# Tuning a nanobody against an ArsR-type protein

A lysine on one of the target's helices offered a binder two things at once: a long hydrocarbon stem to lean against and a charged tip to bond with. It belongs to an HTH arsR-type domain-containing protein, and the binder was a nanobody.

Target sequence: MKTPTMPMASELNLTTVCNALGDPVRMKIAHCLASSGEKNCSAFEVDHISKSTLSHHIKILREAGLIRPRIEGKQHFYSLRKEDLNSRFPGLVELILNTTEEYVH

Starting nanobody: QVQLVESGGGLVQAGGSLRLSCAASGFTGSITAYYWYRQAPGKEREWVAAIIVKGGIIRYADSVKGRFTISRDNAKNTVYLQMNSLKPEDTAVYYCNVVAASSEYDGGDYWGQGTQVTVSA

Every structure and effect described here came from a computer prediction, not a measurement. Residues are numbered sequentially along each chain rather than by an antibody scheme.

That lysine, Lys82, initially met the nanobody's Tyr35, Tyr37, Asn97 and Val99. The binder's CDR2 loop lay against target Asn86, Ser87, Pro90 and Glu94, while its framework reached target residues from Ala34 to Lys39, plus Leu97 and Asn98. A script chose the mutations, applying each pair to the best design so far.

## 1. V99Y and D106S

In the binder's CDR3 loop, Val99 rested against target Lys82 and Glu83, while Asp106 grazed target Arg68. The variant ranked lower than the starting design. It had no reliable pose, so crowding by the larger tyrosine is only a guess.

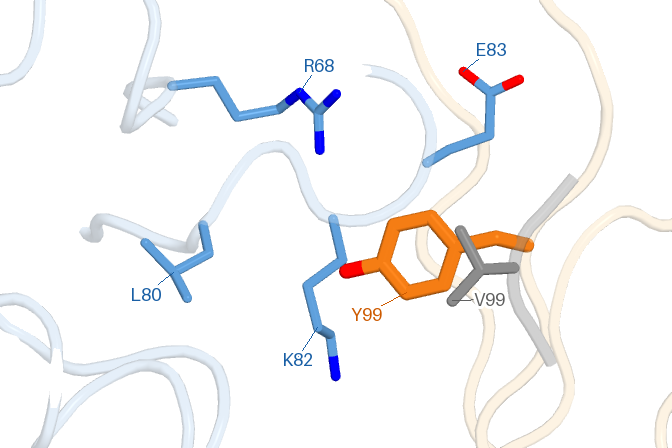
V99Y near target Arg68, Leu80, Lys82 and Glu83, with the old side chain gray, the new one orange and target residues blue. The close-ups each come from a single predicted structure, whose polar contacts are dashed; a bond that most other predictions lack is treated as absent in the text.

## 2. A100L and S102Y

These mutations enlarged two CDR3 residues: Ala100, which brushed target Glu83, and Ser102, which had no lasting partner. The modelled interaction got much weaker. No dependable placement emerged, perhaps because the loop could not accommodate the added bulk.

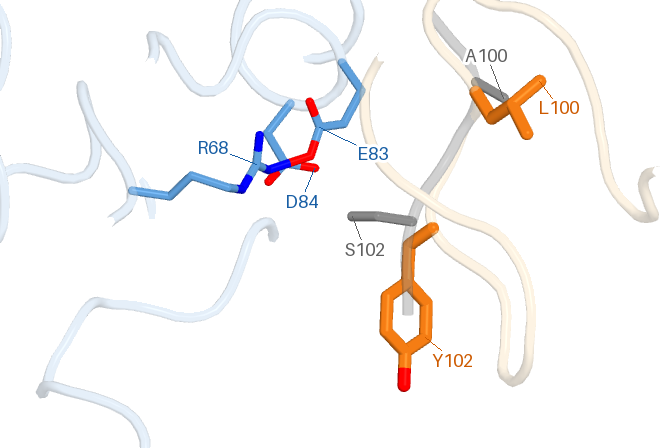
A100L and S102Y overlaid on the earlier pose, with target Arg68, Glu83 and Asp84.

## 3. A33K and D106E

Ala33 in CDR1 lightly touched target Asn86, as binder Asp106 did target Arg68. Replacing both was predicted to impair binding severely. The pose became uncertain; a long lysine may not fit where a methyl group sat, though the glutamate could have contributed.

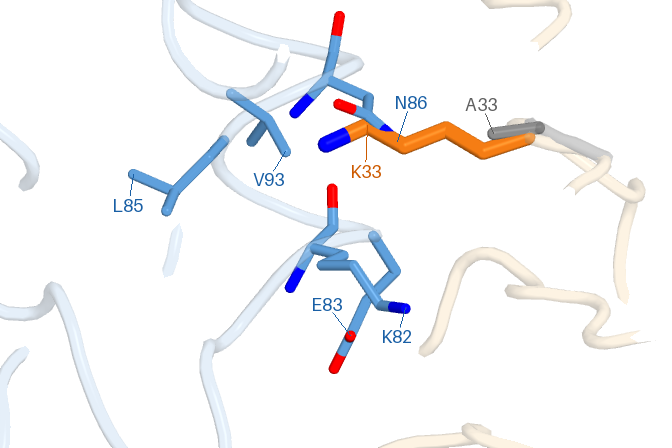
A33K overlaid on the earlier pose, with target Lys82, Leu85 and Asn86.

## 4. I52H and E104V

Ile52 in CDR2 lay against target Asn86 and Glu94, whereas Glu104 in CDR3 made no consistent contact. This variant came out far behind in the prediction. With no trustworthy pose, one can only suspect that a flat, polar histidine substituted poorly for isoleucine's branched hydrocarbon.

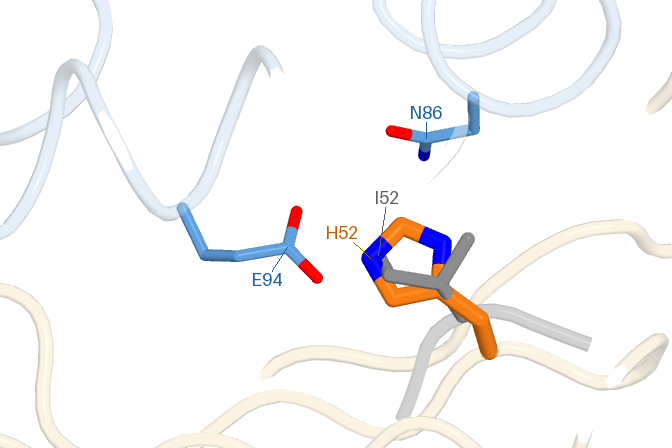
I52H overlaid on the earlier pose, beside target Asn86 and Glu94.

## 5. I57T and V99D

Two hydrophobic residues became polar: CDR2's Ile57, against target Pro90, and CDR3's Val99, against target Lys82 and Glu83. The pair was predicted to destabilize the complex greatly, leaving its geometry unclear. Lost packing is a plausible cause, as is repulsion between the new aspartate and target Glu83.

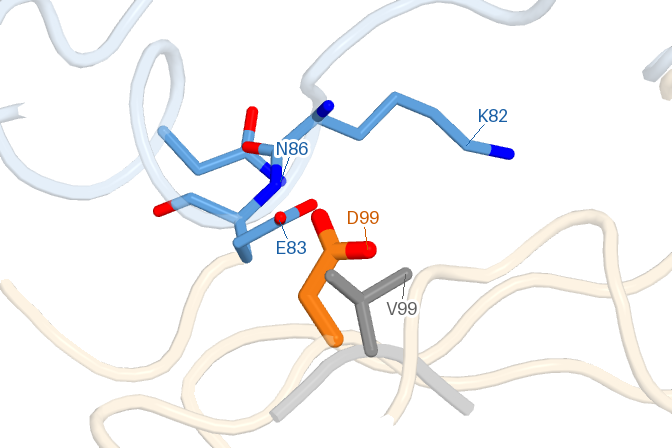
V99D overlaid on the earlier pose, with target Lys82, Glu83 and Asn86.

## 6. V99L and D106G

Binder Val99, on target Lys82 and Glu83, grew by one carbon, and binder Asp106, skimming target Arg68, lost its side chain. The variant ranked higher and became the best design so far.

Leu99 kept valine's partners, while Gly106 had no regular contact. Elsewhere, binder Asp109 gained a salt bridge to target Lys82, and binder Tyr37 traded its hydrogen bond to that lysine for contact with target Ser36. The loop may have settled differently, though neither mutation can be credited alone.

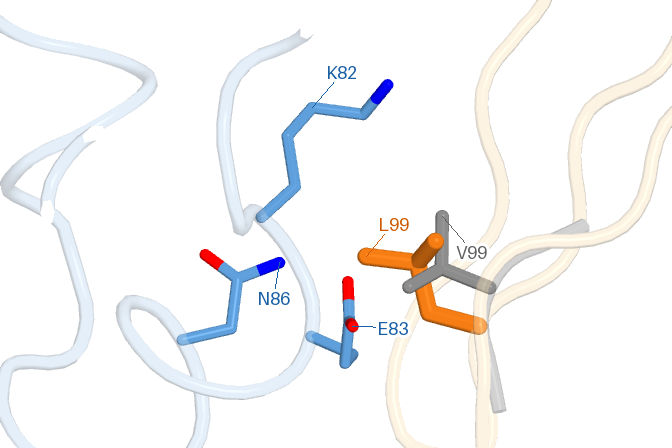
V99L beside target Lys82, Glu83 and Asn86.

## 7. E104D and G108Y

In the updated CDR3, Glu104 leaned on target Met8 and Gly108 just reached target Glu83. Mutating them made the modelled interaction far weaker. The binder could not be placed confidently. Glycine permits tight spaces and unusual backbone angles, and tyrosine may have suited neither.

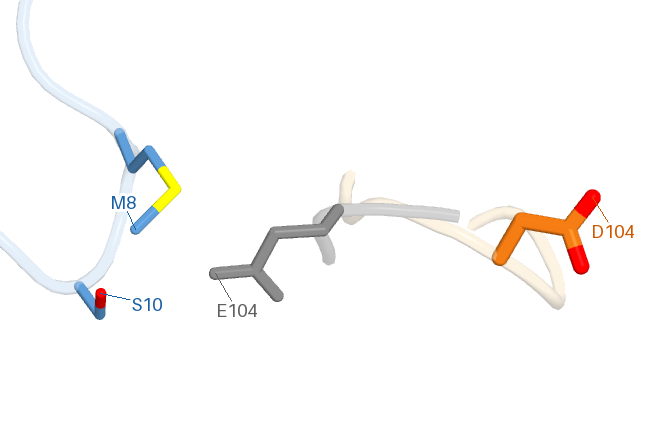
E104D overlaid on the earlier pose, near target Met8 and Ser10.

## 8. A50H and N97W

Ala50 in CDR2 grazed target Glu94, and Asn97 in CDR3 hydrogen-bonded to target Lys82. The prediction put this variant far behind, without a settled pose. Two large rings may have crowded the interface, and tryptophan lacks the side-chain oxygen with which asparagine can accept a bond from lysine.

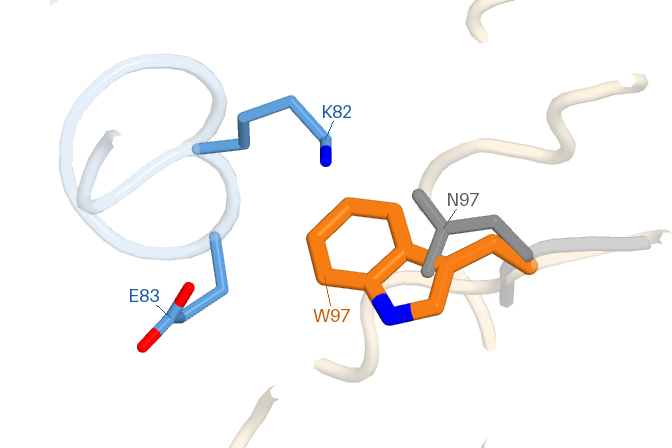
N97W overlaid on the earlier pose, with target Lys82 and Glu83.

## 9. A101P and D109E

Within CDR3, Ala101 had no stable contact, while Asp109 paired with target Lys82 but sat near the like charge of target Glu83. These mutations were predicted to improve binding, and both were carried forward.

Glu109 kept the salt bridge without that close approach, and Pro101 brushed target Glu83. Binder Tyr37 regained its bond to target Lys82 and left target Ser36, while binder Trp111 lost touch with target Gly37. Glutamate's extra reach probably placed the charge better, and proline may have steadied the loop.

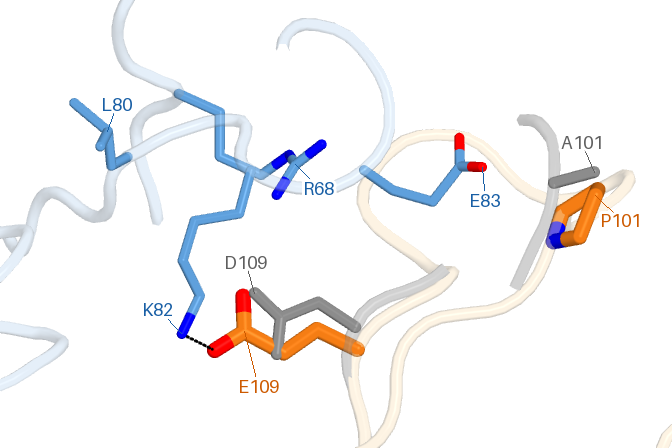
D109E and A101P with target Arg68, Leu80, Lys82 and Glu83.

## 10. G108F and E109V

Binder Gly108 lay at the edge of target Glu83, and its neighbour Glu109 held the salt bridge to target Lys82. The variant ranked far lower and had no convincing pose. Valine cannot form that bridge, and a ring at position 108 may again have been hard to house.

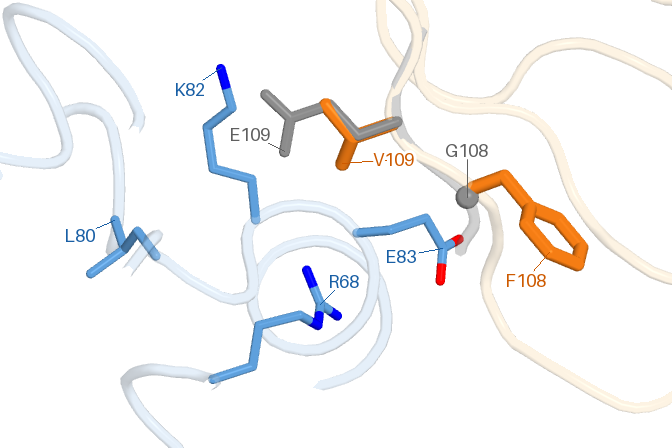
G108F and E109V overlaid on the earlier pose, with target Arg68, Leu80, Lys82 and Glu83.

## 11. L99V and G106S

Binder Leu99 sat against target Lys82 and Glu83, and binder Gly106 now skimmed target Arg68. The prediction was essentially unchanged, so the best design so far stayed in place.

Val99 kept both partners, and the backbone of Ser106 hydrogen-bonded to target Arg68. Among other shifts, binder Glu44 gained a bond to target Ser36, while binder Thr32 lost one to target Glu83. Valine and leucine both seemed acceptable, suggesting that variant 6 owed something to removing Asp106.

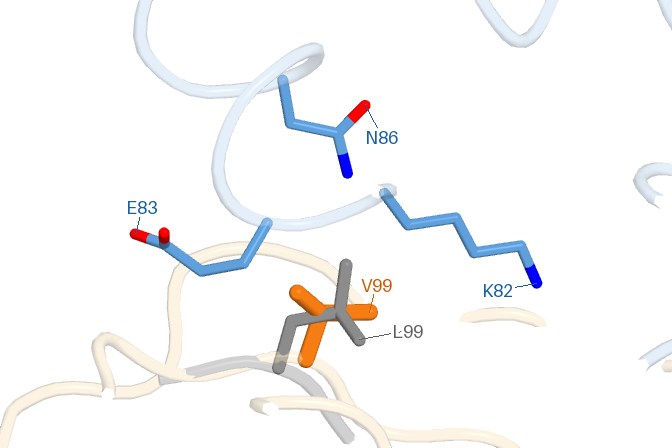
L99V beside target Lys82, Glu83 and Asn86.

## 12. K54Y and G107A

Lys54 in CDR2 hydrogen-bonded to the backbone of target Ser87 and rested on target Pro90; Gly107 in CDR3 lightly met target Arg68. The modelled interaction became much weaker. Tyr54 still touched the proline but lost the hydrogen bond, and Ala107 had no persistent contact. The missing bond, a less flexible CDR3, or both could be responsible.

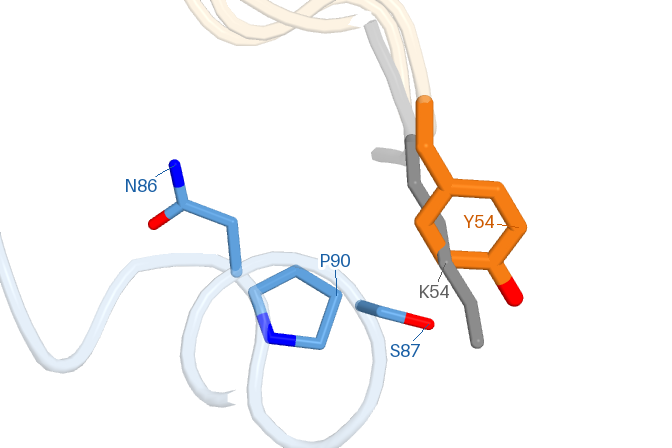
K54Y with target Asn86, Ser87 and Pro90.

## 13. L99V and E109D

Two binder residues reverted: Leu99, against target Lys82 and Glu83, and Glu109, bridged to that same lysine. The variant came out behind in the prediction. Val99 retained the packing, but Asp109 scarcely reached the lysine. Since valine was tolerated in variant 11, the shorter acid is the likelier cause.

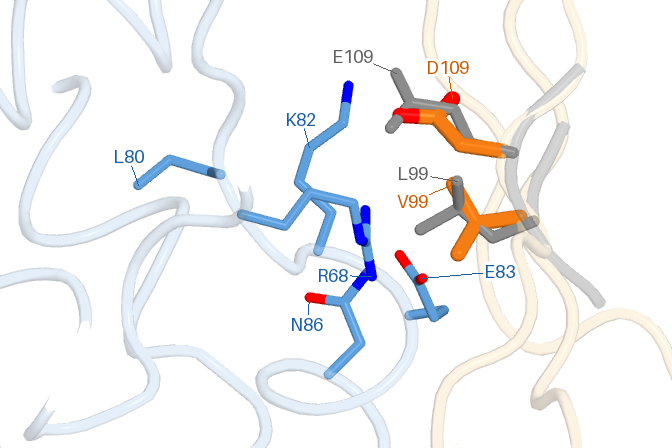
L99V and E109D with target Arg68, Leu80, Lys82, Glu83 and Asn86.

## 14. T32F and Y35G

In CDR1, Thr32 hydrogen-bonded to target Glu83, while Tyr35 lay along target Lys82 and bonded to target Asn86 and Glu94. The changes were predicted to destabilize the complex sharply. No clear pose remained. Removing a tyrosine with three partners was probably costly, although phenylalanine also lacks threonine's hydroxyl.

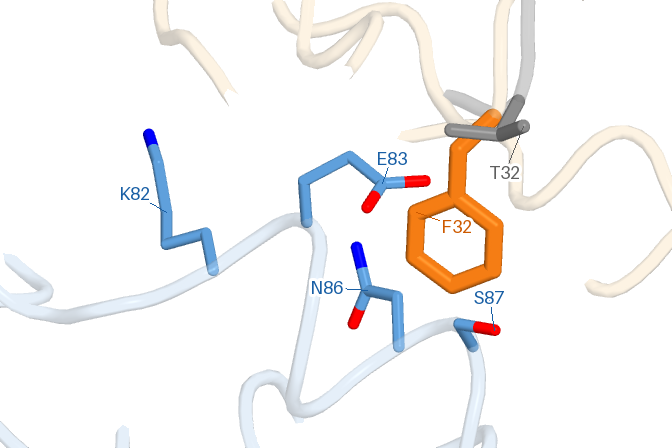
T32F overlaid on the earlier pose, with target Lys82, Glu83, Asn86 and Ser87.

## 15. L99S and Y105S

Serine replaced two CDR3 residues: Leu99, on target Lys82 and Glu83, and Tyr105, on target Met6. This was predicted to impair binding. Ser99 kept only target Glu83, and Ser105 had no steady partner. Other contacts rearranged, including a new salt bridge from binder Arg59 to target Glu94, but these apparently did not offset the lost packing and hydrogen bonds.

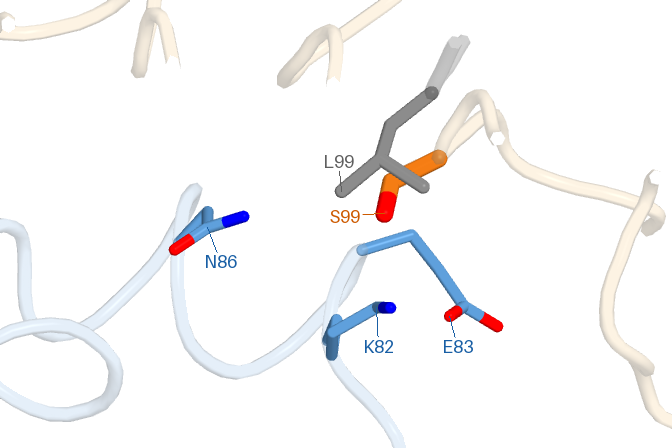
L99S beside target Lys82, Glu83 and Asn86.

## 16. L99F and G106S

Binder Leu99, against target Lys82 and Glu83, became aromatic, and binder Gly106, grazing target Arg68, became serine. The variant ranked far lower, with no reliable pose. Variant 11 differed only in having valine at position 99, which singles out phenylalanine. Its rigid ring was probably too bulky.

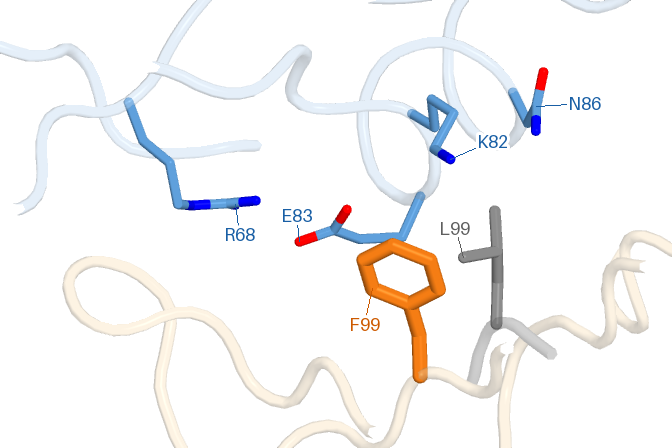
L99F with target Arg68, Lys82, Glu83 and Asn86.

## 17. A33S and E104D

Ala33 in CDR1 made glancing contact with target Asn86, and Glu104 in CDR3 had no consistent partner at this stage. The modelled interaction got stronger, and both mutations were kept.

Ser33 hydrogen-bonded to target Asn86, Asp104 remained unengaged, and binder Tyr105 gained contact with target Pro4. The small added hydroxyl is the most direct explanation, though it was not tested alone. Tolerance of E104D here also points toward G108Y as the trouble in variant 7.

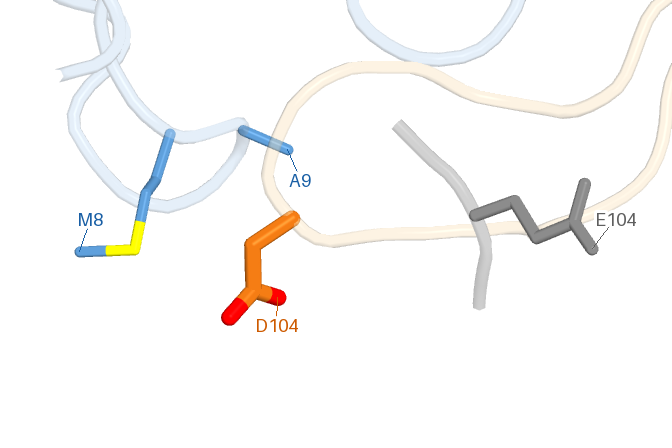
E104D near target Met8 and Ala9, with the old binder overlaid on the new pose.

## What this target wants from a binder

Variant 17 was the best overall, carrying A33S, V99L, A101P, E104D, D106G and D109E. It ranked far higher than the start, although its interface was predicted with only moderate confidence.

Final nanobody: QVQLVESGGGLVQAGGSLRLSCAASGFTGSITSYYWYRQAPGKEREWVAAIIVKGGIIRYADSVKGRFTISRDNAKNTVYLQMNSLKPEDTAVYYCNVLAPSSDYGGGEYWGQGTQVTVSA

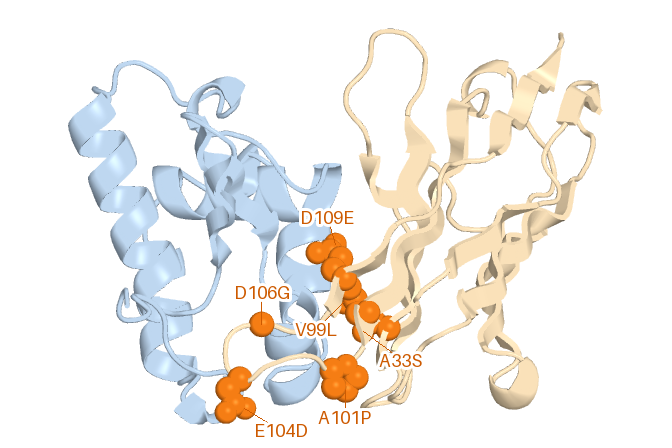
The final complex, with the target pale blue, the binder pale orange and side chains that differ from the start as orange spheres.

The predictions favor surrounding target Lys82 with both packing and polar partners. On the binder, that meant Tyr35 and a medium aliphatic residue at 99 against it, hydrogen bonds from Tyr37 and Asn97, and a salt bridge from 109, preferably glutamate.

Nearby, they favor small hydroxyl residues at binder positions 32 and 33, facing target Glu83 and Asn86. The best design also kept hydrophobic Ile52 and Ile57, Lys54 bonded to target Ser87, and Tyr105 against the target's N-terminal loop. Its framework contacts, including Glu44 with target Lys39 and Trp47 with target Ser35, Leu97 and Asn98, were never probed by mutation.

The clearest thing to avoid is phenylalanine at binder position 99. With less certainty, because mutations came in pairs, the predictions also disfavor tyrosine or small polar residues there, bulky side chains at 32, 33, 50, 97, 100, 102 or 108, and giving up Tyr35, Lys54 or the acid at 109.